The surface this antibody Fv covers on the KEOPS complex Pcc1-like subunit from Methanomicrobium sp. is mostly helical, with a short loop alongside, and it mixes acidic side chains with hydrophobic patches. Every structure and every effect on binding described here is predicted by computation rather than measured.

Target sequence: MKITGEISTQHTHPECVAKALDTDNMPYMKTAVRENTVVFTIESEKIRSVVATTDDYLMNLKIAQDMCEIEKDKKTAEKDRKHN

Starting design: VH: EVQLVQSGAEVKKPGESLRISCKGSGYIFKYYYISWVRQMPGKGLEWMGRIIALVGGTNYSPSFQGHVTLSADKSISTAYLQWSSLKASDTAIYYCARHGFLRKSGEYSWGQGTLVTVSS VL: DIQMTQSPSSLSASVGDRVTITCRASQSIYNYLNWYQQKPGKAPKLLIYAASNLQSGVPSRFSGRLSGTDFTLTISSLQPEDFATYYCQQLLERPWTFGQGTKVEIK

Numbering runs sequentially along each chain, not by an antibody scheme. Binder residues are marked heavy or light, and unmarked residues are the target's. At the start, the heavy chain lies across the helical stretch from D55 to I70 and reaches T23 and D24 with CDR-H3. The light chain covers M26 and P27 in the loop and also meets D24, D55 and D56.

## Variant 1: CDR-H2 and CDR-H3

Problem: Heavy L54 rests on K62 and I63, heavy L102 touches T23 and D24, and heavy R103 holds D24 by a salt bridge and a backbone hydrogen bond. What does heavy L54W/L102G/R103P do?

Solution: It ranks worse than the start. The tryptophan reaches I63 and I70 and hydrogen-bonds to D66, but glycine and proline only graze the target. Proline has neither a charge nor a backbone NH for D24, a plausible cost, though the swaps cannot be judged separately.

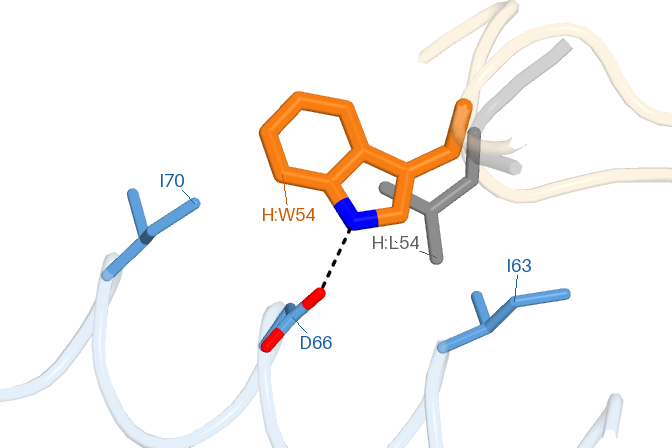
Heavy L54W near target I63, D66 and I70, with the old binder laid onto the new pose, the old side chain gray, the new one orange and target residues blue. Only one of the repeated predictions is pictured each time, with dashes for its possible hydrogen bonds; only those that persist from model to model count as bonds in the text.

## Variant 2: Heavy 31

Problem: Heavy Y31 in CDR-H1 lies against D66, M67 and I70. How does heavy Y31W compare?

Solution: It is a predicted gain and becomes the running best. Tryptophan keeps M67 and I70, adds I63 and hydrogen-bonds to D66, while heavy K30 gains a salt bridge to D66. A broad ring with an NH donor seems suited to a hydrophobic patch bordered by an acid.

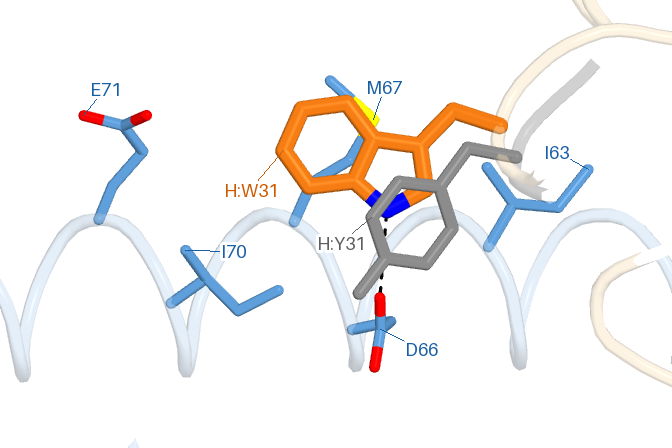
Heavy Y31W with target I63, D66, M67, I70 and E71.

## Variant 3: Heavy 30, 54 and 55

Problem: Heavy K30 pairs with D66, heavy L54 touches K62, I63 and D66, and heavy V55 touches K62. What comes of heavy K30R/L54M/V55Y?

Solution: This variant is inferior by the score. Arginine and methionine keep the old partners, and tyrosine adds packing and a hydrogen bond at M59. Heavy K104 slips off D24, but the contacts give no clear explanation.

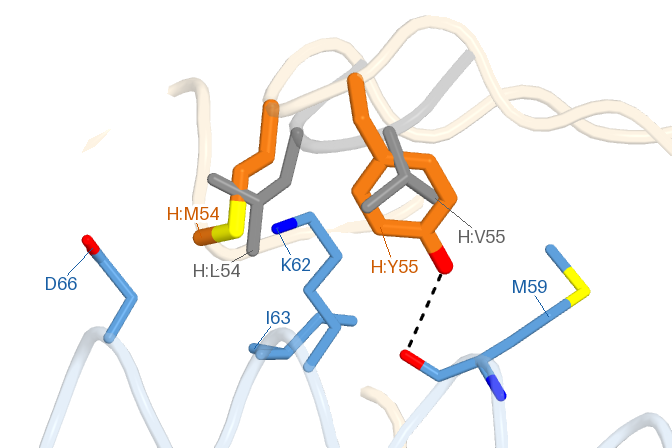
Heavy L54M/V55Y with target M59, K62, I63 and D66.

## Variant 4: Heavy 33 and light 92

Problem: Heavy Y33 hydrogen-bonds to N60 and leans on I63, while light L92 brushes M26 and Y28. How does heavy Y33L with light L92M fare?

Solution: The predicted loss is large, and the binder cannot be placed reliably. Leucine cannot supply the side-chain bond to N60, making it the likelier cause, although two residues change.

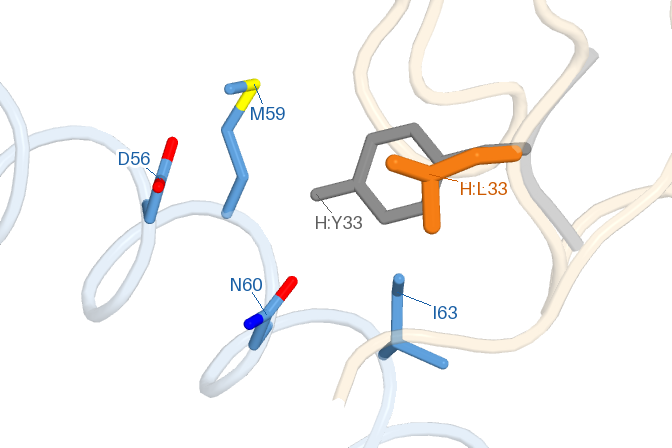
Heavy Y33L, laid onto the earlier design's pose, with target D56, M59, N60 and I63.

## Variant 5: Heavy 103

Problem: Heavy R103 forms its salt bridge and backbone hydrogen bond with D24 and also touches M26. What happens with heavy R103I?

Solution: The variant ranks far worse. Isoleucine makes no lasting contact, and heavy K104 also leaves D24. The acid probably needs the positive partner that held this loop against it.

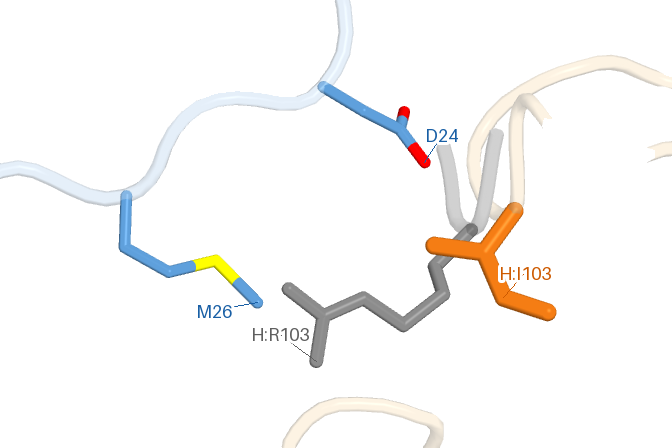
Heavy R103I with target D24 and M26.

## Variant 6: Heavy 33

Problem: Heavy Y33 bonds to N60 and packs against I63. What is the effect of heavy Y33H?

Solution: It is predicted to be very harmful. Histidine hardly reaches either residue, and heavy F101 loses A20 and L21. Although aromatic and polar, histidine appears too short to do tyrosine's job.

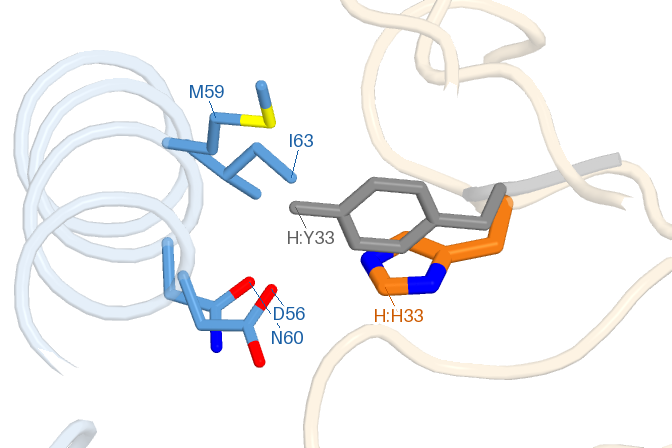
Heavy Y33H with target D56, M59, N60 and I63.

## Variant 7: Light 92

Problem: Light L92 in CDR-L3 only skims M26 and Y28. What does light L92F change?

Solution: The swap is predicted to be harmless but no better, so it is not kept. Phenylalanine settles against Y28, a contact that apparently adds little by itself.

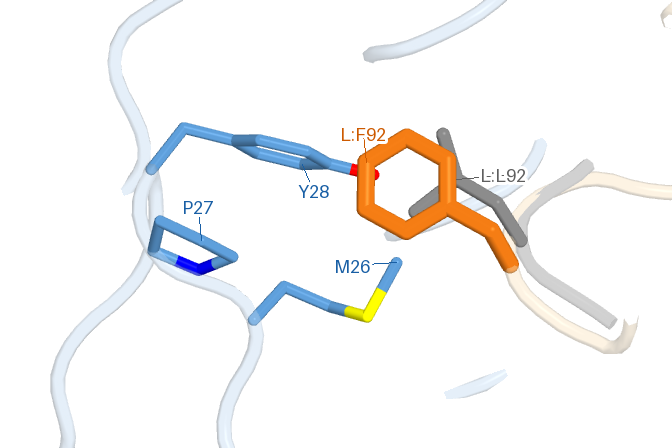
Light L92F with target M26, P27 and Y28.

## Variant 8: Heavy 33 and 102

Problem: Heavy Y33 engages N60 and I63, and heavy L102 lies on T23 and D24. Where does heavy Y33W/L102F rank?

Solution: It ranks far below the running best, with no dependable model of the complex. Tryptophan may be unable to match tyrosine's bonding geometry at N60, but the phenylalanine could share the blame.

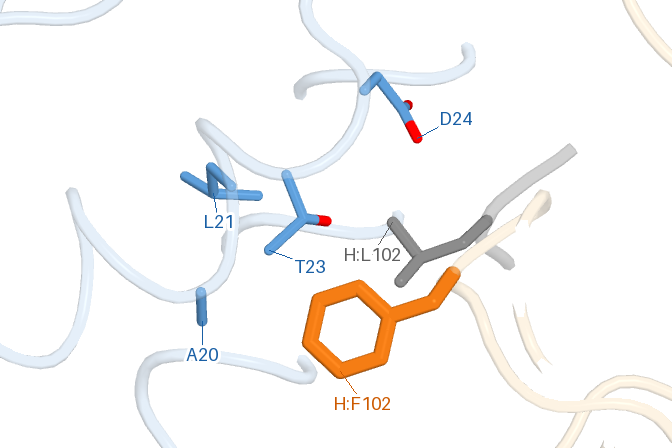
Heavy L102F with target A20, L21, T23 and D24.

## Variant 9: Light 32 and 92

Problem: Light Y32 in CDR-L1 touches D24 and M26 and hydrogen-bonds to the N25 backbone, while light L92 grazes M26 and Y28. How does light Y32L/L92F do?

Solution: It is superior by the score, and both swaps enter the running best. Leucine keeps only M26, and phenylalanine meets Y28. Since light L92F alone was neutral, the leucine seems to matter, by itself or with its partner. The contacts do not show why giving up a hydrogen bond should help.

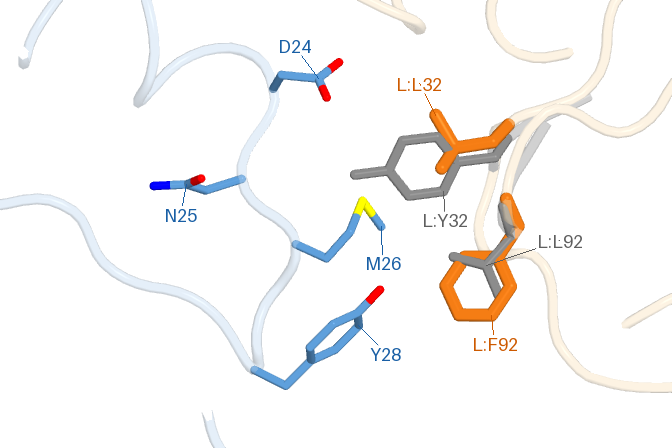
Light Y32L/L92F with target D24, N25, M26 and Y28.

## Variant 10: Heavy 104

Problem: Heavy K104 is in faint contact with the stretch from T23 to M26. What does heavy K104R bring?

Solution: The ranking is about level, and lysine stays. Arginine touches D24 and hydrogen-bonds to the T23 and N25 backbones. Those bonds may only repay the cost of displacing water.

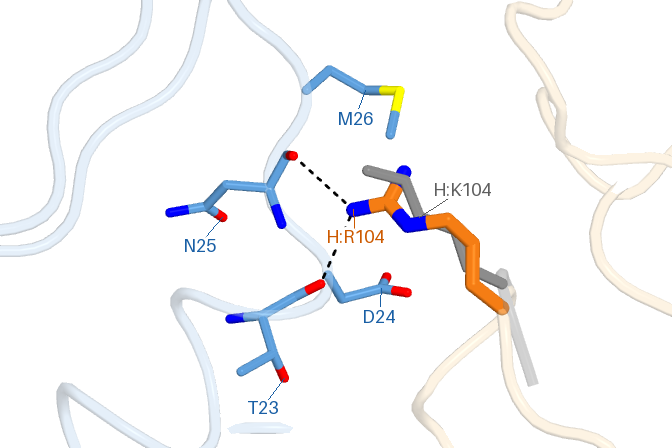
Heavy K104R with target T23, D24, N25 and M26.

## Variant 11: Heavy 31 and light 31

Problem: Heavy W31 covers I63, M67 and I70 and bonds to D66, while light N31 has no regular partner. What follows from heavy W31Y with light N31S?

Solution: A predicted loss follows, and the binder shifts on the target. Tyrosine holds only D66, serine finds no steady partner, and heavy K30 loses its salt bridge. The smaller ring is the likely cause, in line with variant 2.

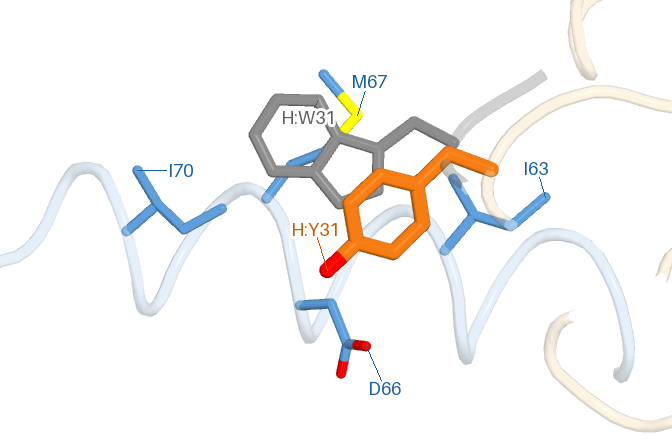
Heavy W31Y with target I63, D66, M67 and I70.

## Variant 12: Heavy 31 and 102

Problem: Heavy W31 spans I63, D66, M67 and I70, and heavy L102 touches T23 and D24. How does heavy W31E/L102F compare?

Solution: It is far inferior by the score. Glutamate retains only M67, the salt bridge from heavy K30 disappears, and phenylalanine lies on A20 and T23. An acid probably suits neither the hydrophobic patch nor nearby D66, though its effect is not isolated.

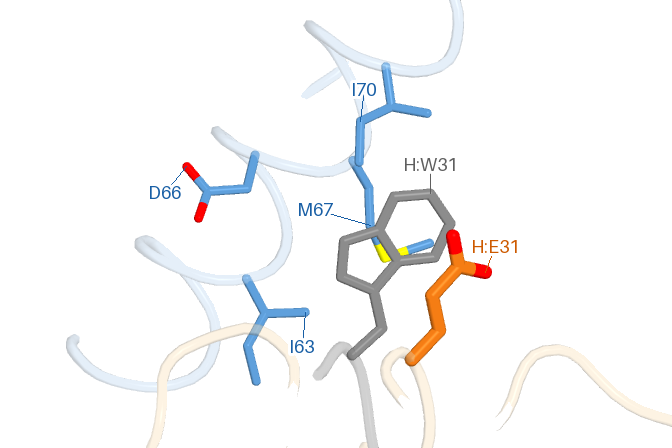
Heavy W31E with target I63, D66, M67 and I70.

## Variant 13: Heavy 54 and 57

Problem: Heavy L54 packs against K62, I63 and D66, and heavy G57 just reaches M59. What does heavy L54E/G57W do?

Solution: The pair is predicted to be strongly harmful. Tryptophan gains M59 and K62, but glutamate sits close to D66, which loses its bonds to heavy K30 and heavy W31. Charge repulsion is a likely contributor.

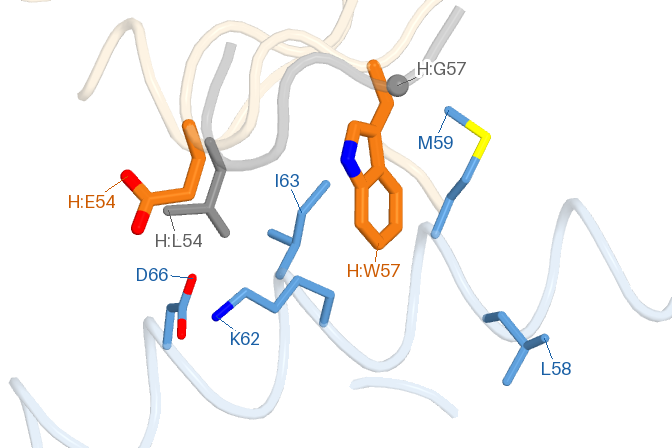
Heavy L54E/G57W with target L58, M59, K62, I63 and D66.

## Variant 14: Heavy 104

Problem: Heavy K104 still only brushes T23 through M26. What is the result of heavy K104F?

Solution: It ranks worse, even though phenylalanine packs against D24 and M26. With lysine and arginine about equal here, this spot beside an acid and backbone carbonyls seems to prefer a positive charge.

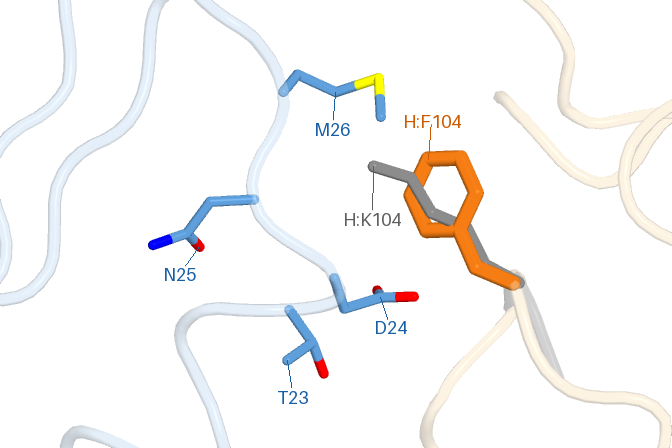
Heavy K104F with target T23, D24, N25 and M26.

## Variant 15: Light 30

Problem: Light Y30 lies along M26, P27 and Y28. How does light Y30W fare?

Solution: The score is essentially unchanged, and tyrosine remains. Tryptophan covers M26 and P27, while heavy R103 gains a hydrogen bond to Y28 and light R94 one to the A52 backbone. Either ring appears adequate on this loop.

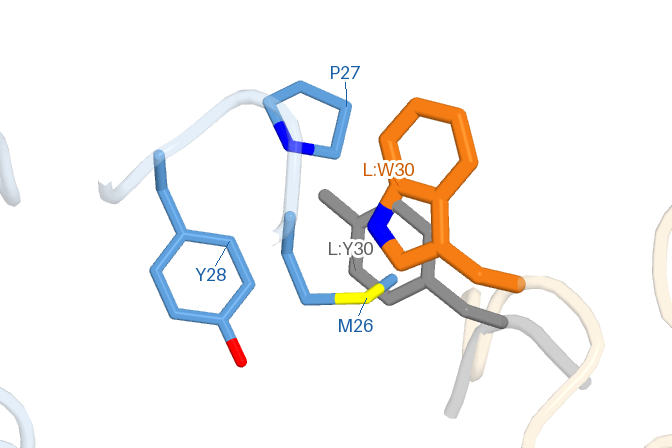
Light Y30W with target M26, P27 and Y28.

## Variant 16: CDR-H3

Problem: Heavy G100 has no steady contact, heavy L102 rests on T23 and D24, and heavy K104 skims T23 through M26. What comes of heavy G100N/L102Q/K104R?

Solution: This is a predicted gain, and all three swaps carry forward. Glutamine hydrogen-bonds to T23 and the A20 backbone, arginine bonds to the T23 and N25 backbones, and heavy R103 adds a bond to the D24 backbone. Asparagine stays off the target. The polar network plausibly helps, but heavy K104R alone was neutral and neither other swap is tested singly.

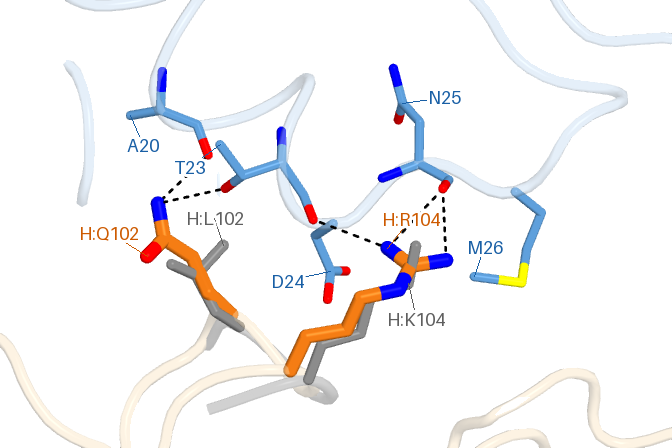
Heavy L102Q/K104R with target A20, T23, D24, N25 and M26.

## Variant 17: Heavy 55 and 57

Problem: Heavy V55 touches K62, and heavy G57 lies at the fringe of M59. What is the effect of heavy V55T/G57D?

Solution: The variant is inferior by the score. Threonine keeps K62, while aspartate touches M59 but comes near D55, which loses its hydrogen bond to heavy N59. Repulsion between the acids may be responsible.

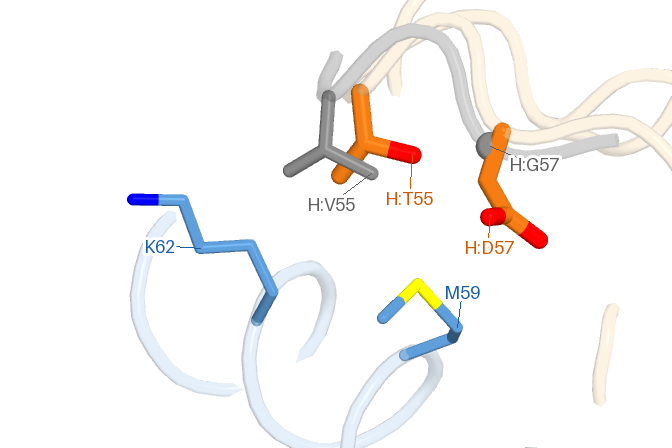
Heavy V55T/G57D with target M59 and K62.

## Variant 18: Heavy 103

Problem: Heavy R103 now grips D24 through packing, hydrogen bonds and a salt bridge. How does heavy R103L rank?

Solution: It ranks worse. Leucine still packs against D24 and bonds to it through its own backbone, but the salt bridge and the other hydrogen bond vanish. As with isoleucine, hydrophobic bulk seems a poor substitute for the charge.

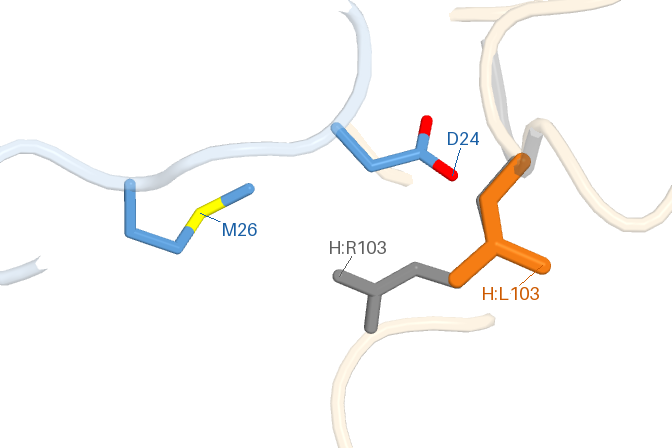
Heavy R103L with target D24 and M26.

## What the predictions favor

The best design overall is variant 16, which carries heavy Y31W/G100N/L102Q/K104R and light Y32L/L92F. It ranks far better than the start, and its interface is modelled with confidence.

Final design: VH: EVQLVQSGAEVKKPGESLRISCKGSGYIFKWYYISWVRQMPGKGLEWMGRIIALVGGTNYSPSFQGHVTLSADKSISTAYLQWSSLKASDTAIYYCARHNFQRRSGEYSWGQGTLVTVSS VL: DIQMTQSPSSLSASVGDRVTITCRASQSIYNLLNWYQQKPGKAPKLLIYAASNLQSGVPSRFSGRLSGTDFTLTISSLQPEDFATYYCQQLFERPWTFGQGTKVEIK

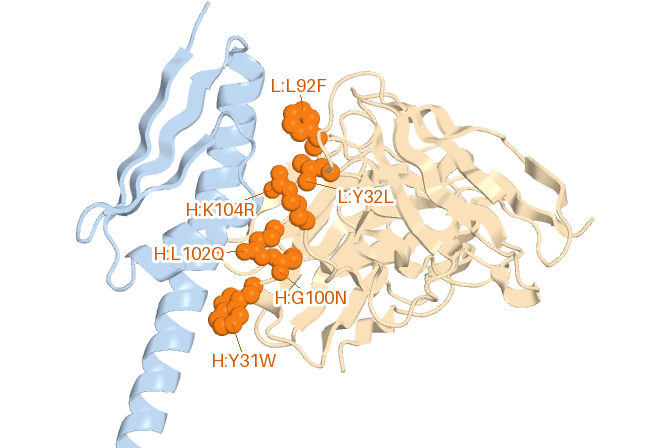
The whole final complex, with the target pale blue, the binder pale orange and side chains that differ from the start as orange spheres.

The predictions most clearly favor tryptophan at heavy 31 for D66, M67 and I70, tyrosine at heavy 33 for N60 and I63, and arginine at heavy 103 for D24. Hydrogen-bond donors at heavy 102 and 104 appear to suit the stretch from A20 to N25, and leucine or aromatic rings at light 30, 32 and 92 suit the loop from M26 to Y28.

Heavy K30 pairs with D66, and heavy I52, L54 and F101 surround I63. Heavy R50 and light R94 pair with D56, and heavy N59 bonds to D55, though these three are never varied.

The predictions argue against replacing heavy Y33, putting hydrophobic residues at heavy 103 or 104 and, on evidence from paired swaps, placing acids near D55 or D66. They favor a binder that covers the hydrophobic patches while meeting the target's acids with positive charges and hydrogen-bond donors.